# Fitting an antibody to a Mesorhizobium DUF6894 protein

The target is a DUF6894 domain-containing protein from an unclassified Mesorhizobium, possibly just one domain of it.

Target sequence: MALYYFDVDDNGTFYPDDEGTECDTFDQVKEEATRALVEIIKDSLPYGDRHKLVIKVREDGGAIVLRASII

The site combines a helical face (Phe26, Lys30, Thr34, Leu37), a loop (Asp60 to Ile64) and a strand (Val65 to Ile70), with Tyr4, Glu59 and the terminal Ile71. The binder is an antibody Fv.

Starting design: VH: QVQLVQSGAEVKKPGASVKVSCKASGYTFTSGTIGWFRQAPGQGLEWIGDINPRSGKQNYNEIFKGKATMTADTSTNTAYMELSSLRSEDTAVYYCSRATTDTRFAYWGQGTLVTVSS VL: DIQMTQRPDSLSASVGDRVTMSCKSSQSYNPFIIIEFNLTWYQQKPGQPPKLLIYWFDERASGVPDRFSGSGSGTDFTFTISSLQPEDIATYYCQNDEYPYRTFGQGTKVEIK

Computed backbone of the complex, before any changes:
Amino acid sequence: MALYYFDVDDNGTFYPDDEGTECDTFDQVKEEATRALVEIIKDSLPYGDRHKLVIKVREDGGAIVLRASII
Amino acid sequence: QVQLVQSGAEVKKPGASVKVSCKASGYTFTSGTIGWFRQAPGQGLEWIGDINPRSGKQNYNEIFKGKATMTADTSTNTAYMELSSLRSEDTAVYYCSRATTDTRFAYWGQGTLVTVSS
Amino acid sequence: DIQMTQRPDSLSASVGDRVTMSCKSSQSYNPFIIIEFNLTWYQQKPGQPPKLLIYWFDERASGVPDRFSGSGSGTDFTFTISSLQPEDIATYYCQNDEYPYRTFGQGTKVEIK
Repeated sequence: MALYYFDVDDNGTFYPDDEGTECDTFDQVKEEATRALVEIIKDSLPYGDRHKLVIKVREDGGAIVLRASII
Repeated sequence: QVQLVQSGAEVKKPGASVKVSCKASGYTFTSGTIGWFRQAPGQGLEWIGDINPRSGKQNYNEIFKGKATMTADTSTNTAYMELSSLRSEDTAVYYCSRATTDTRFAYWGQGTLVTVSS
Repeated sequence: DIQMTQRPDSLSASVGDRVTMSCKSSQSYNPFIIIEFNLTWYQQKPGQPPKLLIYWFDERASGVPDRFSGSGSGTDFTFTISSLQPEDIATYYCQNDEYPYRTFGQGTKVEIK
């Protein structure tokens, strides 16, 4: 189990995740990033046909370990 | 400049242990994770694990769990990797590397040859 | 388990040639959500540690010559040397930084004819 932070980059505006989410496996990290992306998109509809949304997942120590985005 | 200086080559018998050191300089030691890798003669690279010197948190490649132990000493800016129960298949060059947030493993030590032979 | 299949295992080319090699990940991708990991390319010359050339698919590390480039996404990645130089004799490795695997490709050995 490890703590991961799911920062949001929404059209260049950065929203840091100060709480983090504990995950047992990296598959759970991917699932959480996907869920976060989907939830933000749902709240934005029908807005933003040029909406650049990236979830940048950080591990403890600050390194970005994955990026999730929508086509 | 960022520099990682590793301990010298080791020759060990099967069943012994070895501890490789990696002394860091030129940056804040606690600002980056130290990764450990190995390369057997004529083979590719393998990730062994990494350690966060600030928190002491360790992550291991599954095949090295129980085999490798990583530690970090912030008072001497030195990371260590110990291998136990050495076998001839553990003969390799062992590397430490510093991760950064942008590039990950960009800075590498010179390597430490560990030879395991009867 | 994530496997990185690197091709070719070796190649031989003349100075000035364009050289390419590939890495392929065994991991599947969601067609609507892109999940990306730091995909890096290392150069390793005999007797030396690896040297990072490319990170995040196509970003050139500081001081790396323009002839080195990376491309690709998802599961298929390509590394190119646009004009091979004598000093480029080395083995090149890709690495997928997907934790907890952090798997390297088998390497591509590049030689001069």

All structures and binding effects here come from prediction, not laboratory testing. Numbering is sequential along each chain. Binder residues are marked VH or VL; unmarked residues belong to the target. Each trial modifies the working design, the best so far.

## Trial 1: VH Arg104 to Lys, VL Phe32 to Arg

Problem: What follows from these replacements in CDR-H3 and CDR-L1?

Solution: The variant ranks lower and is dropped. VH Lys104 keeps the salt bridge to Glu59 but loses arginine's packing on Ala63, which may matter. VL Arg32 retains the backbone hydrogen bond to Ile71.

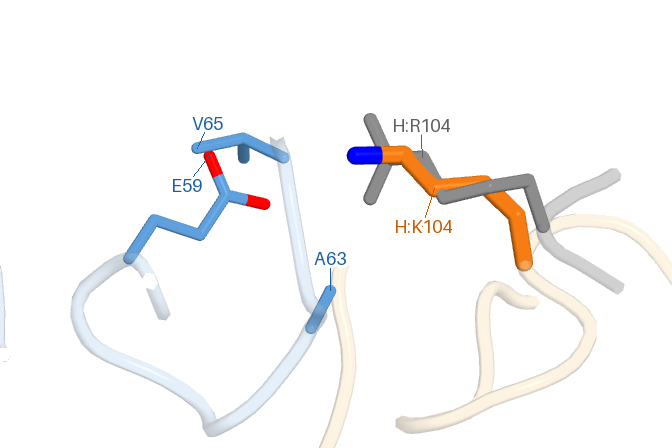
VH Arg104 to Lys beside Glu59, Ala63 and Val65, with the old side chain gray, the new orange and target residues blue. Throughout, dashed lines are the polar contacts of just the one model drawn; the text counts only contacts that most of the models share.

## Trial 2: VH Asn52 to Tyr, VL Trp56 to Phe, VL Tyr99 to Asp

Problem: How do these replacements across three loops fare?

Solution: Predicted affinity falls sharply, and they are discarded. No reliable pose emerges. Originally, VL Trp56 rests on Ile64, Leu66 and Arg67, and VL Tyr99 on Phe26, while VH Asn52 only grazes the target. Losing aromatic surface is a plausible cause.

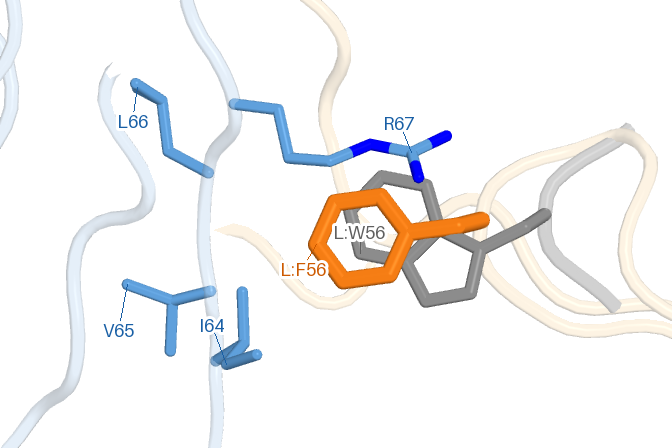
VL Trp56 to Phe beside Ile64, Val65, Leu66 and Arg67.

## Trial 3: VH Arg104 to Glu, VL Ile33 to Tyr, VL Ile35 to Leu, VL Glu36 to Gln

Problem: What happens when CDR-H3 and CDR-L1 change this way?

Solution: The design ranks worse and is set aside. The pose shifts, and both replaced isoleucines give up their packing. VH Glu104 cannot pair with the similarly acidic Glu59. Neutral VL Gln36 keeps its backbone bond to Arg67 but loses the salt bridge.

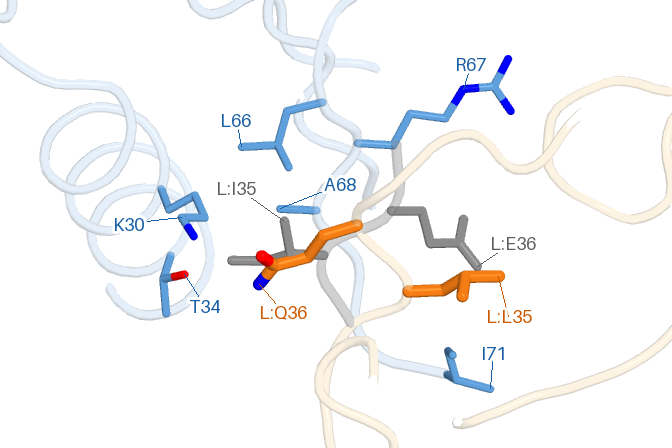
VL Glu36 to Gln and VL Ile35 to Leu near Lys30, Leu66, Arg67 and Ala68.

## Trial 4: VH Arg54 to Ala, VH Thr101 to Tyr, VL Phe37 to Met

Problem: How does the interface respond to these size changes?

Solution: The variant ranks far lower and is rejected. Its pose is too uncertain to interpret. A ring may crowd Gly62, where VH Thr101 packs, and methionine may poorly replace VL Phe37 against Phe26, Lys30 and Leu66. VH Arg54 has no stable contact to lose.

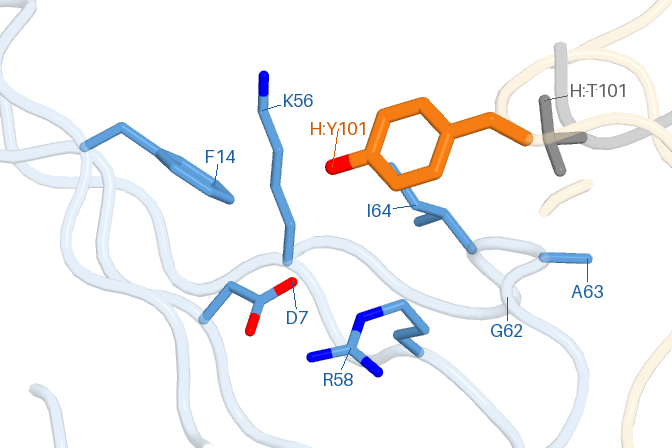
VH Thr101 to Tyr near Gly62, Ala63 and Ile64.

## Trial 5: VL Ile33 to Trp, VL Phe57 to Asp

Problem: What do these replacements in CDR-L1 and CDR-L2 do?

Solution: They are predicted to diminish binding and are not kept. VL Ile33 nestles against Thr34, Leu37 and Ile70, whereas tryptophan finds no lasting contact, perhaps being too bulky. VL Asp57 forms no salt bridge with Arg67, and the backbone bond to Ile71 disappears.

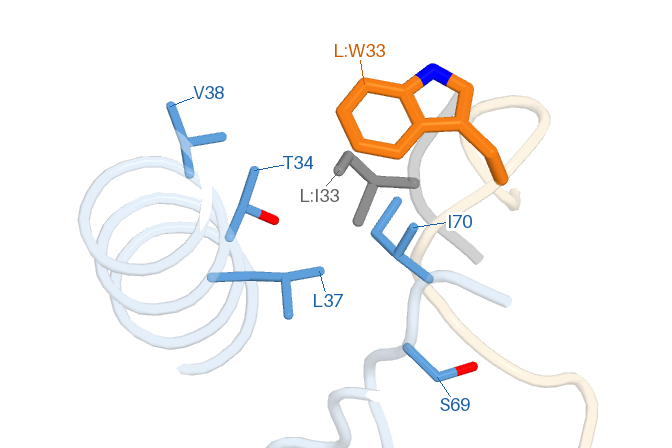
VL Ile33 to Trp beside Thr34, Leu37 and Ile70.

## Trial 6: VH Thr101 to Asp, VL Pro100 to Met

Problem: How does changing both CDR3 loops turn out?

Solution: The result ranks below the working design, which stays. VH Asp101 merely brushes the target loop where threonine packs on Gly62. VL position 100 remains out of steady contact, and a new hydrogen bond from VL Tyr99 to Tyr4 apparently does not compensate.

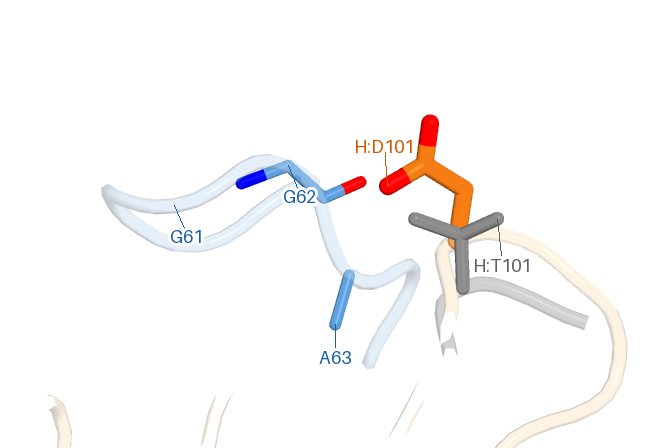
VH Thr101 to Asp beside Gly61, Gly62 and Ala63.

## Trial 7: VH Ser55 to Glu, VL Phe37 to Met, VL Arg102 to Gly

Problem: Where does this combination rank?

Solution: It ranks lower and is abandoned. VH Glu55 brings negative charge close to Asp60, likely a repulsion. VL Met37 still meets Phe26 and Lys30 but, unlike phenylalanine, misses Leu66. VL position 102 has no steady contact either way, while VL Glu98 loses its salt bridge to Lys30.

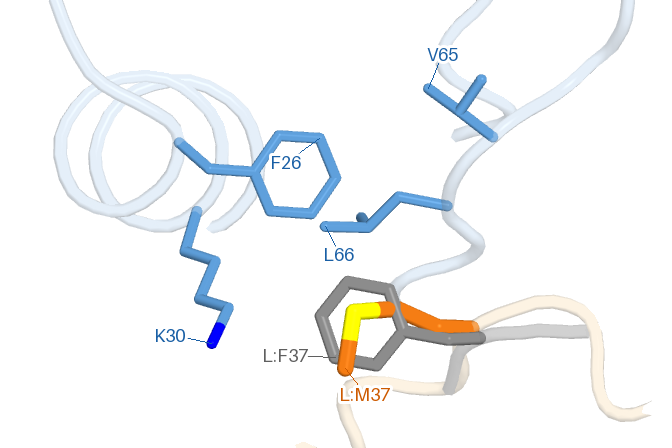
VL Phe37 to Met beside Phe26, Lys30 and Leu66.

## Trial 8: VH Thr33 to Arg, VL Gln27 to Trp

Problem: What comes of larger side chains in both CDR1 loops?

Solution: Predicted affinity holds about level, so the working design stays. VH Arg33 turns a glancing contact with Glu59 into a salt bridge and bonds to the Asp60 backbone. VL Trp27 loses a faint contact with Lys30. The added bonds bring no evident net benefit.

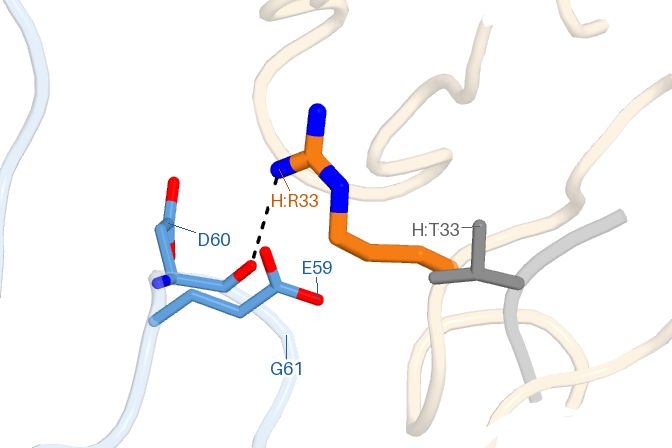
VH Thr33 to Arg beside Glu59, Asp60 and Gly61.

## Trial 9: VH Asn52 to Tyr, VL Ile34 to Thr, VL Glu98 to Tyr, VL Tyr99 to Lys

Problem: How do these replacements in CDR-H2, CDR-L1 and CDR-L3 perform?

Solution: The variant ranks about the same and is not adopted. VH Tyr52 packs on Gly61, and VL Lys99 pairs with Glu59. However, VL Tyr98 trades the Lys30 salt bridge for a hydrogen bond to Asp27, and VL Thr34 keeps the Ser69 backbone bond without packing on Ile71. Gains and losses may cancel.

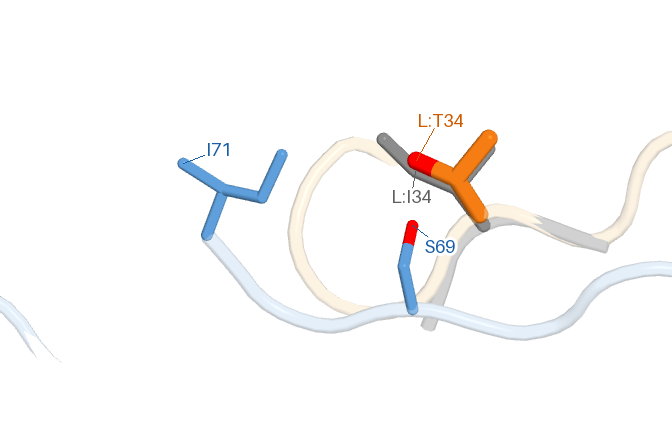
VL Ile34 to Thr beside Ser69 and Ile71.

## Trial 10: VH Ser55 to Phe, VL Ile33 to Asn, VL Phe37 to Asp, VL Tyr99 to Phe

Problem: What is the effect of redistributing polar and nonpolar side chains?

Solution: Predicted affinity falls, and nothing is retained. In a shifted pose, VL Asn33 and VL Asp37 lose their predecessors' packing, probably because polar groups suit these hydrophobic patches poorly. VH Phe55 leans on Asp60, but VL Phe99 only skims Phe26.

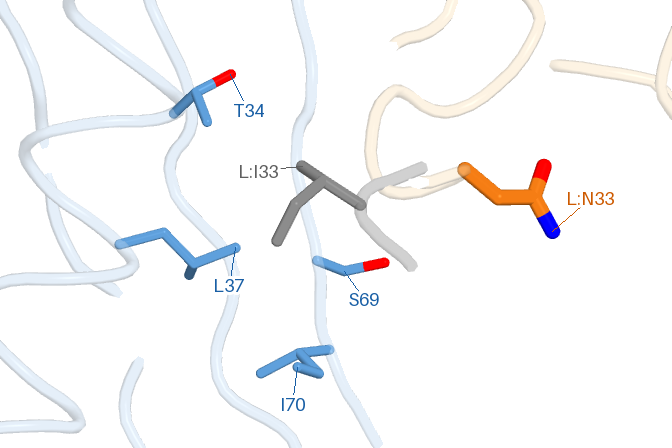
VL Ile33 to Asn beside Thr34, Leu37 and Ile70.

## Trial 11: VL Phe32 to Tyr, VL Ile33 to Val, VL Ile34 to Lys

Problem: How do these neighboring CDR-L1 replacements fare?

Solution: The variant ranks higher and becomes the working design. VL Tyr32 and VL Lys34 preserve the backbone bonds to Ile71 and Ser69, and the lysine still packs on Ile71. VL Val33 touches the target more lightly than isoleucine. These contacts do not explain the gain.

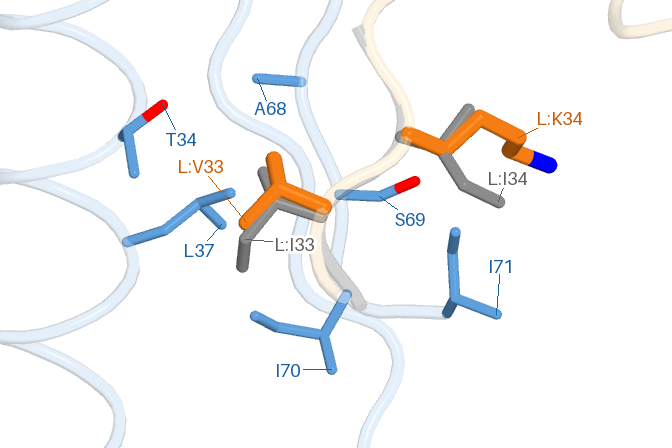
VL Ile33 to Val and VL Ile34 to Lys near Thr34, Leu37, Ser69 and Ile71.

## Trial 12: VL Lys34 to Leu, VL Ile35 to Asp

Problem: What happens with this pair in CDR-L1?

Solution: The design ranks far worse and is discarded. It yields no dependable pose. In the working design, VL Lys34 lies along Ser69 and Ile71, and VL Ile35 packs on Lys30 and Leu66. Burying aspartate there is the likelier culprit, though it is not tested alone.

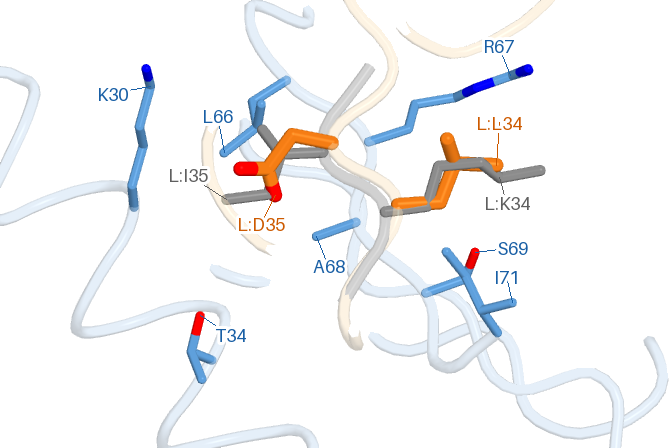
VL Lys34 to Leu and VL Ile35 to Asp near Lys30, Leu66, Ser69 and Ile71.

## Trial 13: VL Ile35 to Phe, VL Pro100 to Gly

Problem: What do these replacements in CDR-L1 and CDR-L3 bring?

Solution: They are predicted to boost binding, and both carry forward. VL Phe35 adds Ala68 to isoleucine's contacts with Lys30 and Leu66, perhaps filling the space between helix and strand more fully. VL Gly100 just grazes Tyr4. VH Asn52 gains a hydrogen bond to Asp60, although salt bridges to Asp60 and Lys30 vanish.

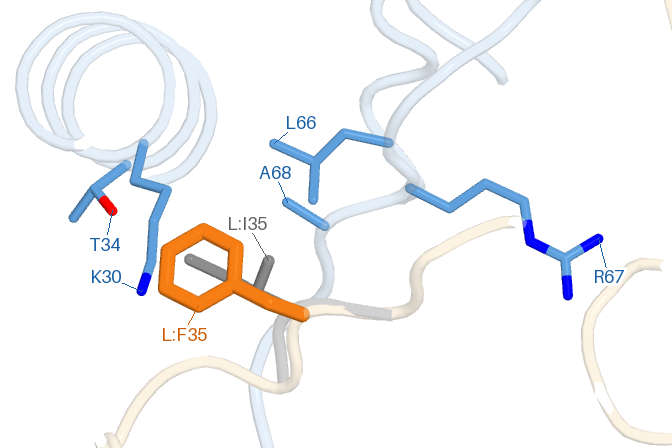
VL Ile35 to Phe beside Lys30, Leu66 and Ala68.

## Trial 14: VH Thr33 to Ser, VH Ala99 to Val, VH Thr101 to Glu, VL Tyr99 to Gly

Problem: Where do these replacements in CDR-H1 and both CDR3 loops lead?

Solution: Predicted affinity rises, and all enter the working design. VH Ser33 gains a backbone bond to Gly61, VH Val99 brushes the same loop, and VH Arg104 bonds to the Ile64 backbone. VH Glu101 keeps the backbone bond and packing that threonine by now makes with Ile64. A closer hold on this loop may outweigh VL Gly99 giving up packing on Asp24, Thr25 and Phe26.

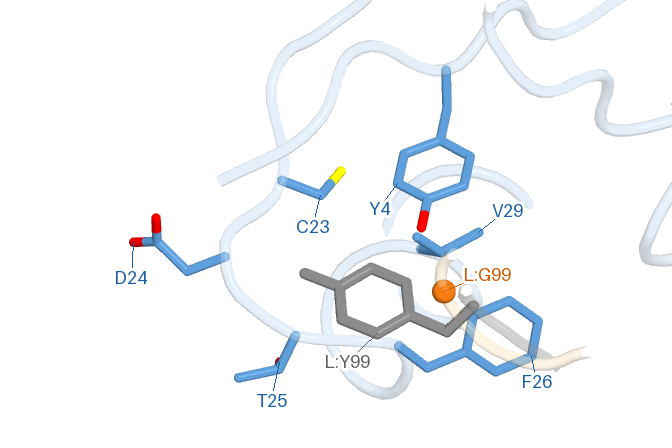
VL Tyr99 to Gly near Tyr4, Asp24, Thr25 and Phe26.

## Trial 15: VH Ser55 to Asn, VH Asp102 to Glu, VL Asn38 to Pro

Problem: How does altering these lightly contacting positions turn out?

Solution: The variant ranks lower and is dropped. VL Pro38 gains packing on Val65, but neither VH replacement makes a stable contact. VH Glu101 loses both its backbone bond and its packing with Ile64, a plausible cost.

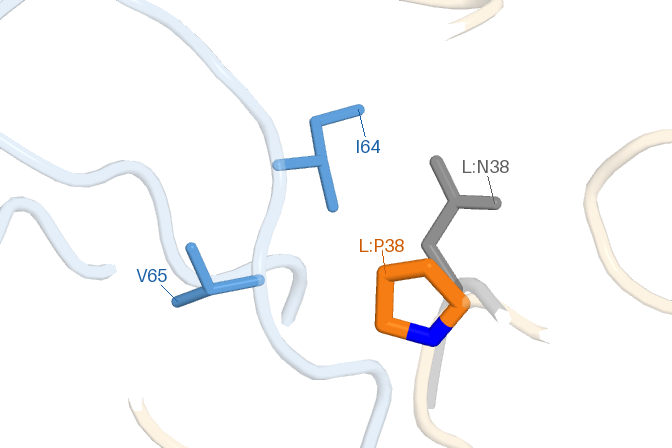
VL Asn38 to Pro beside Ile64 and Val65.

## Trial 16: VH Asn52 to Tyr, VL Asn38 to Pro, VL Asp97 to Phe

Problem: What results from introducing these ring-bearing residues?

Solution: The design ranks worse and is not kept. VL Pro38 and VL Phe97 both pack on Val65. VH Tyr52 rests on Gly61 but forfeits asparagine's hydrogen bonds to Asp60, and VH Glu101 again releases Ile64. The extra packing seems insufficient compensation.

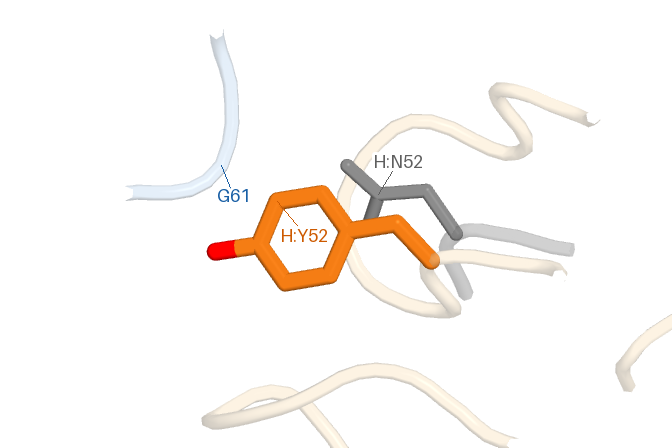
VH Asn52 to Tyr beside Gly61, with the old binder laid onto the new pose.

## Trial 17: VH Asp50 to Arg, VH Asn52 to Lys, VH Thr100 to Ser, VL Asn30 to Arg

Problem: How does this more positively charged variant fare?

Solution: Predicted affinity falls, leaving the working design unchanged. VH Arg50 replaces a like-charge encounter with Glu59 by a salt bridge, and VH Lys52 pairs with Glu59 too. VH Ser100 and VL Arg30 contribute little contact. Meanwhile, VH Glu101 loses Ile64 and VH Arg104 loses Ala63, suggesting that loop fit outweighs the added charge pairs.

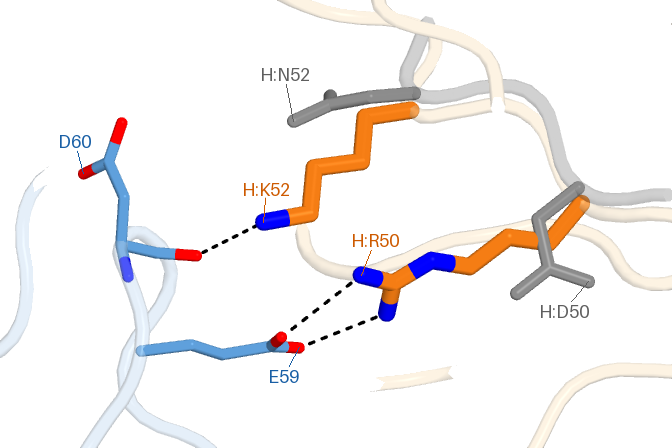
VH Asn52 to Lys and VH Asp50 to Arg beside Glu59 and Asp60, with the old binder laid onto the new pose.

## The final design

The best design comes from trial 14 and includes the replacements of trials 11 and 13. It ranks far higher than the start, with a confidently predicted interface.

Final design: VH: QVQLVQSGAEVKKPGASVKVSCKASGYTFTSGSIGWFRQAPGQGLEWIGDINPRSGKQNYNEIFKGKATMTADTSTNTAYMELSSLRSEDTAVYYCSRVTEDTRFAYWGQGTLVTVSS VL: DIQMTQRPDSLSASVGDRVTMSCKSSQSYNPYVKFEFNLTWYQQKPGQPPKLLIYWFDERASGVPDRFSGSGSGTDFTFTISSLQPEDIATYYCQNDEGGYRTFGQGTKVEIK

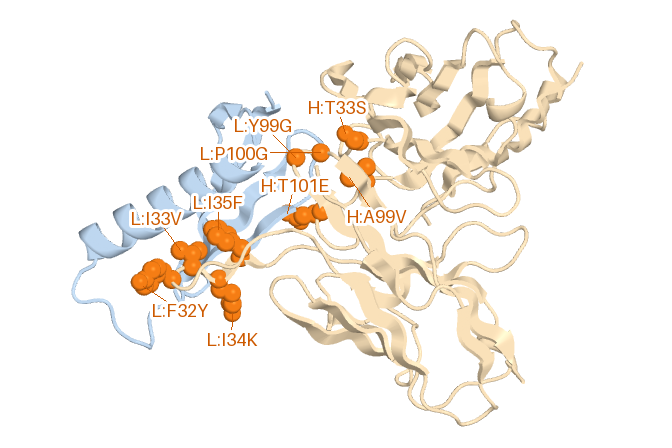
The final complex, with the target pale blue, the binder pale orange and side chains differing from the start as orange spheres.

## What this target wants

The predictions favor a CDR-L1 whose backbone, at VL positions 32, 34 and 36, pairs with Ile71, Ser69 and Arg67. Its favored side chains are small and nonpolar at VL 33, aromatic at VL 35 and VL 37 against Lys30 and Leu66, and acidic at VL 36 beside Arg67. VL Trp56 covers Ile64, Leu66 and Arg67.

They also favor a close hold on the target loop: VH Ser33 on the Gly61 backbone, VH Asn52 on Asp60, and VH Glu101 and VH Arg104 on Ile64.

They disfavor bulky or polar residues at VL 33, aspartate at VL 35 or VL 37, an added acid beside Asp60, and new contacts gained at the expense of Ile64. Extra salt bridges to Glu59 bring no net predicted gain in the variants tried. Because replacements always come in groups, each single-position preference remains an inference.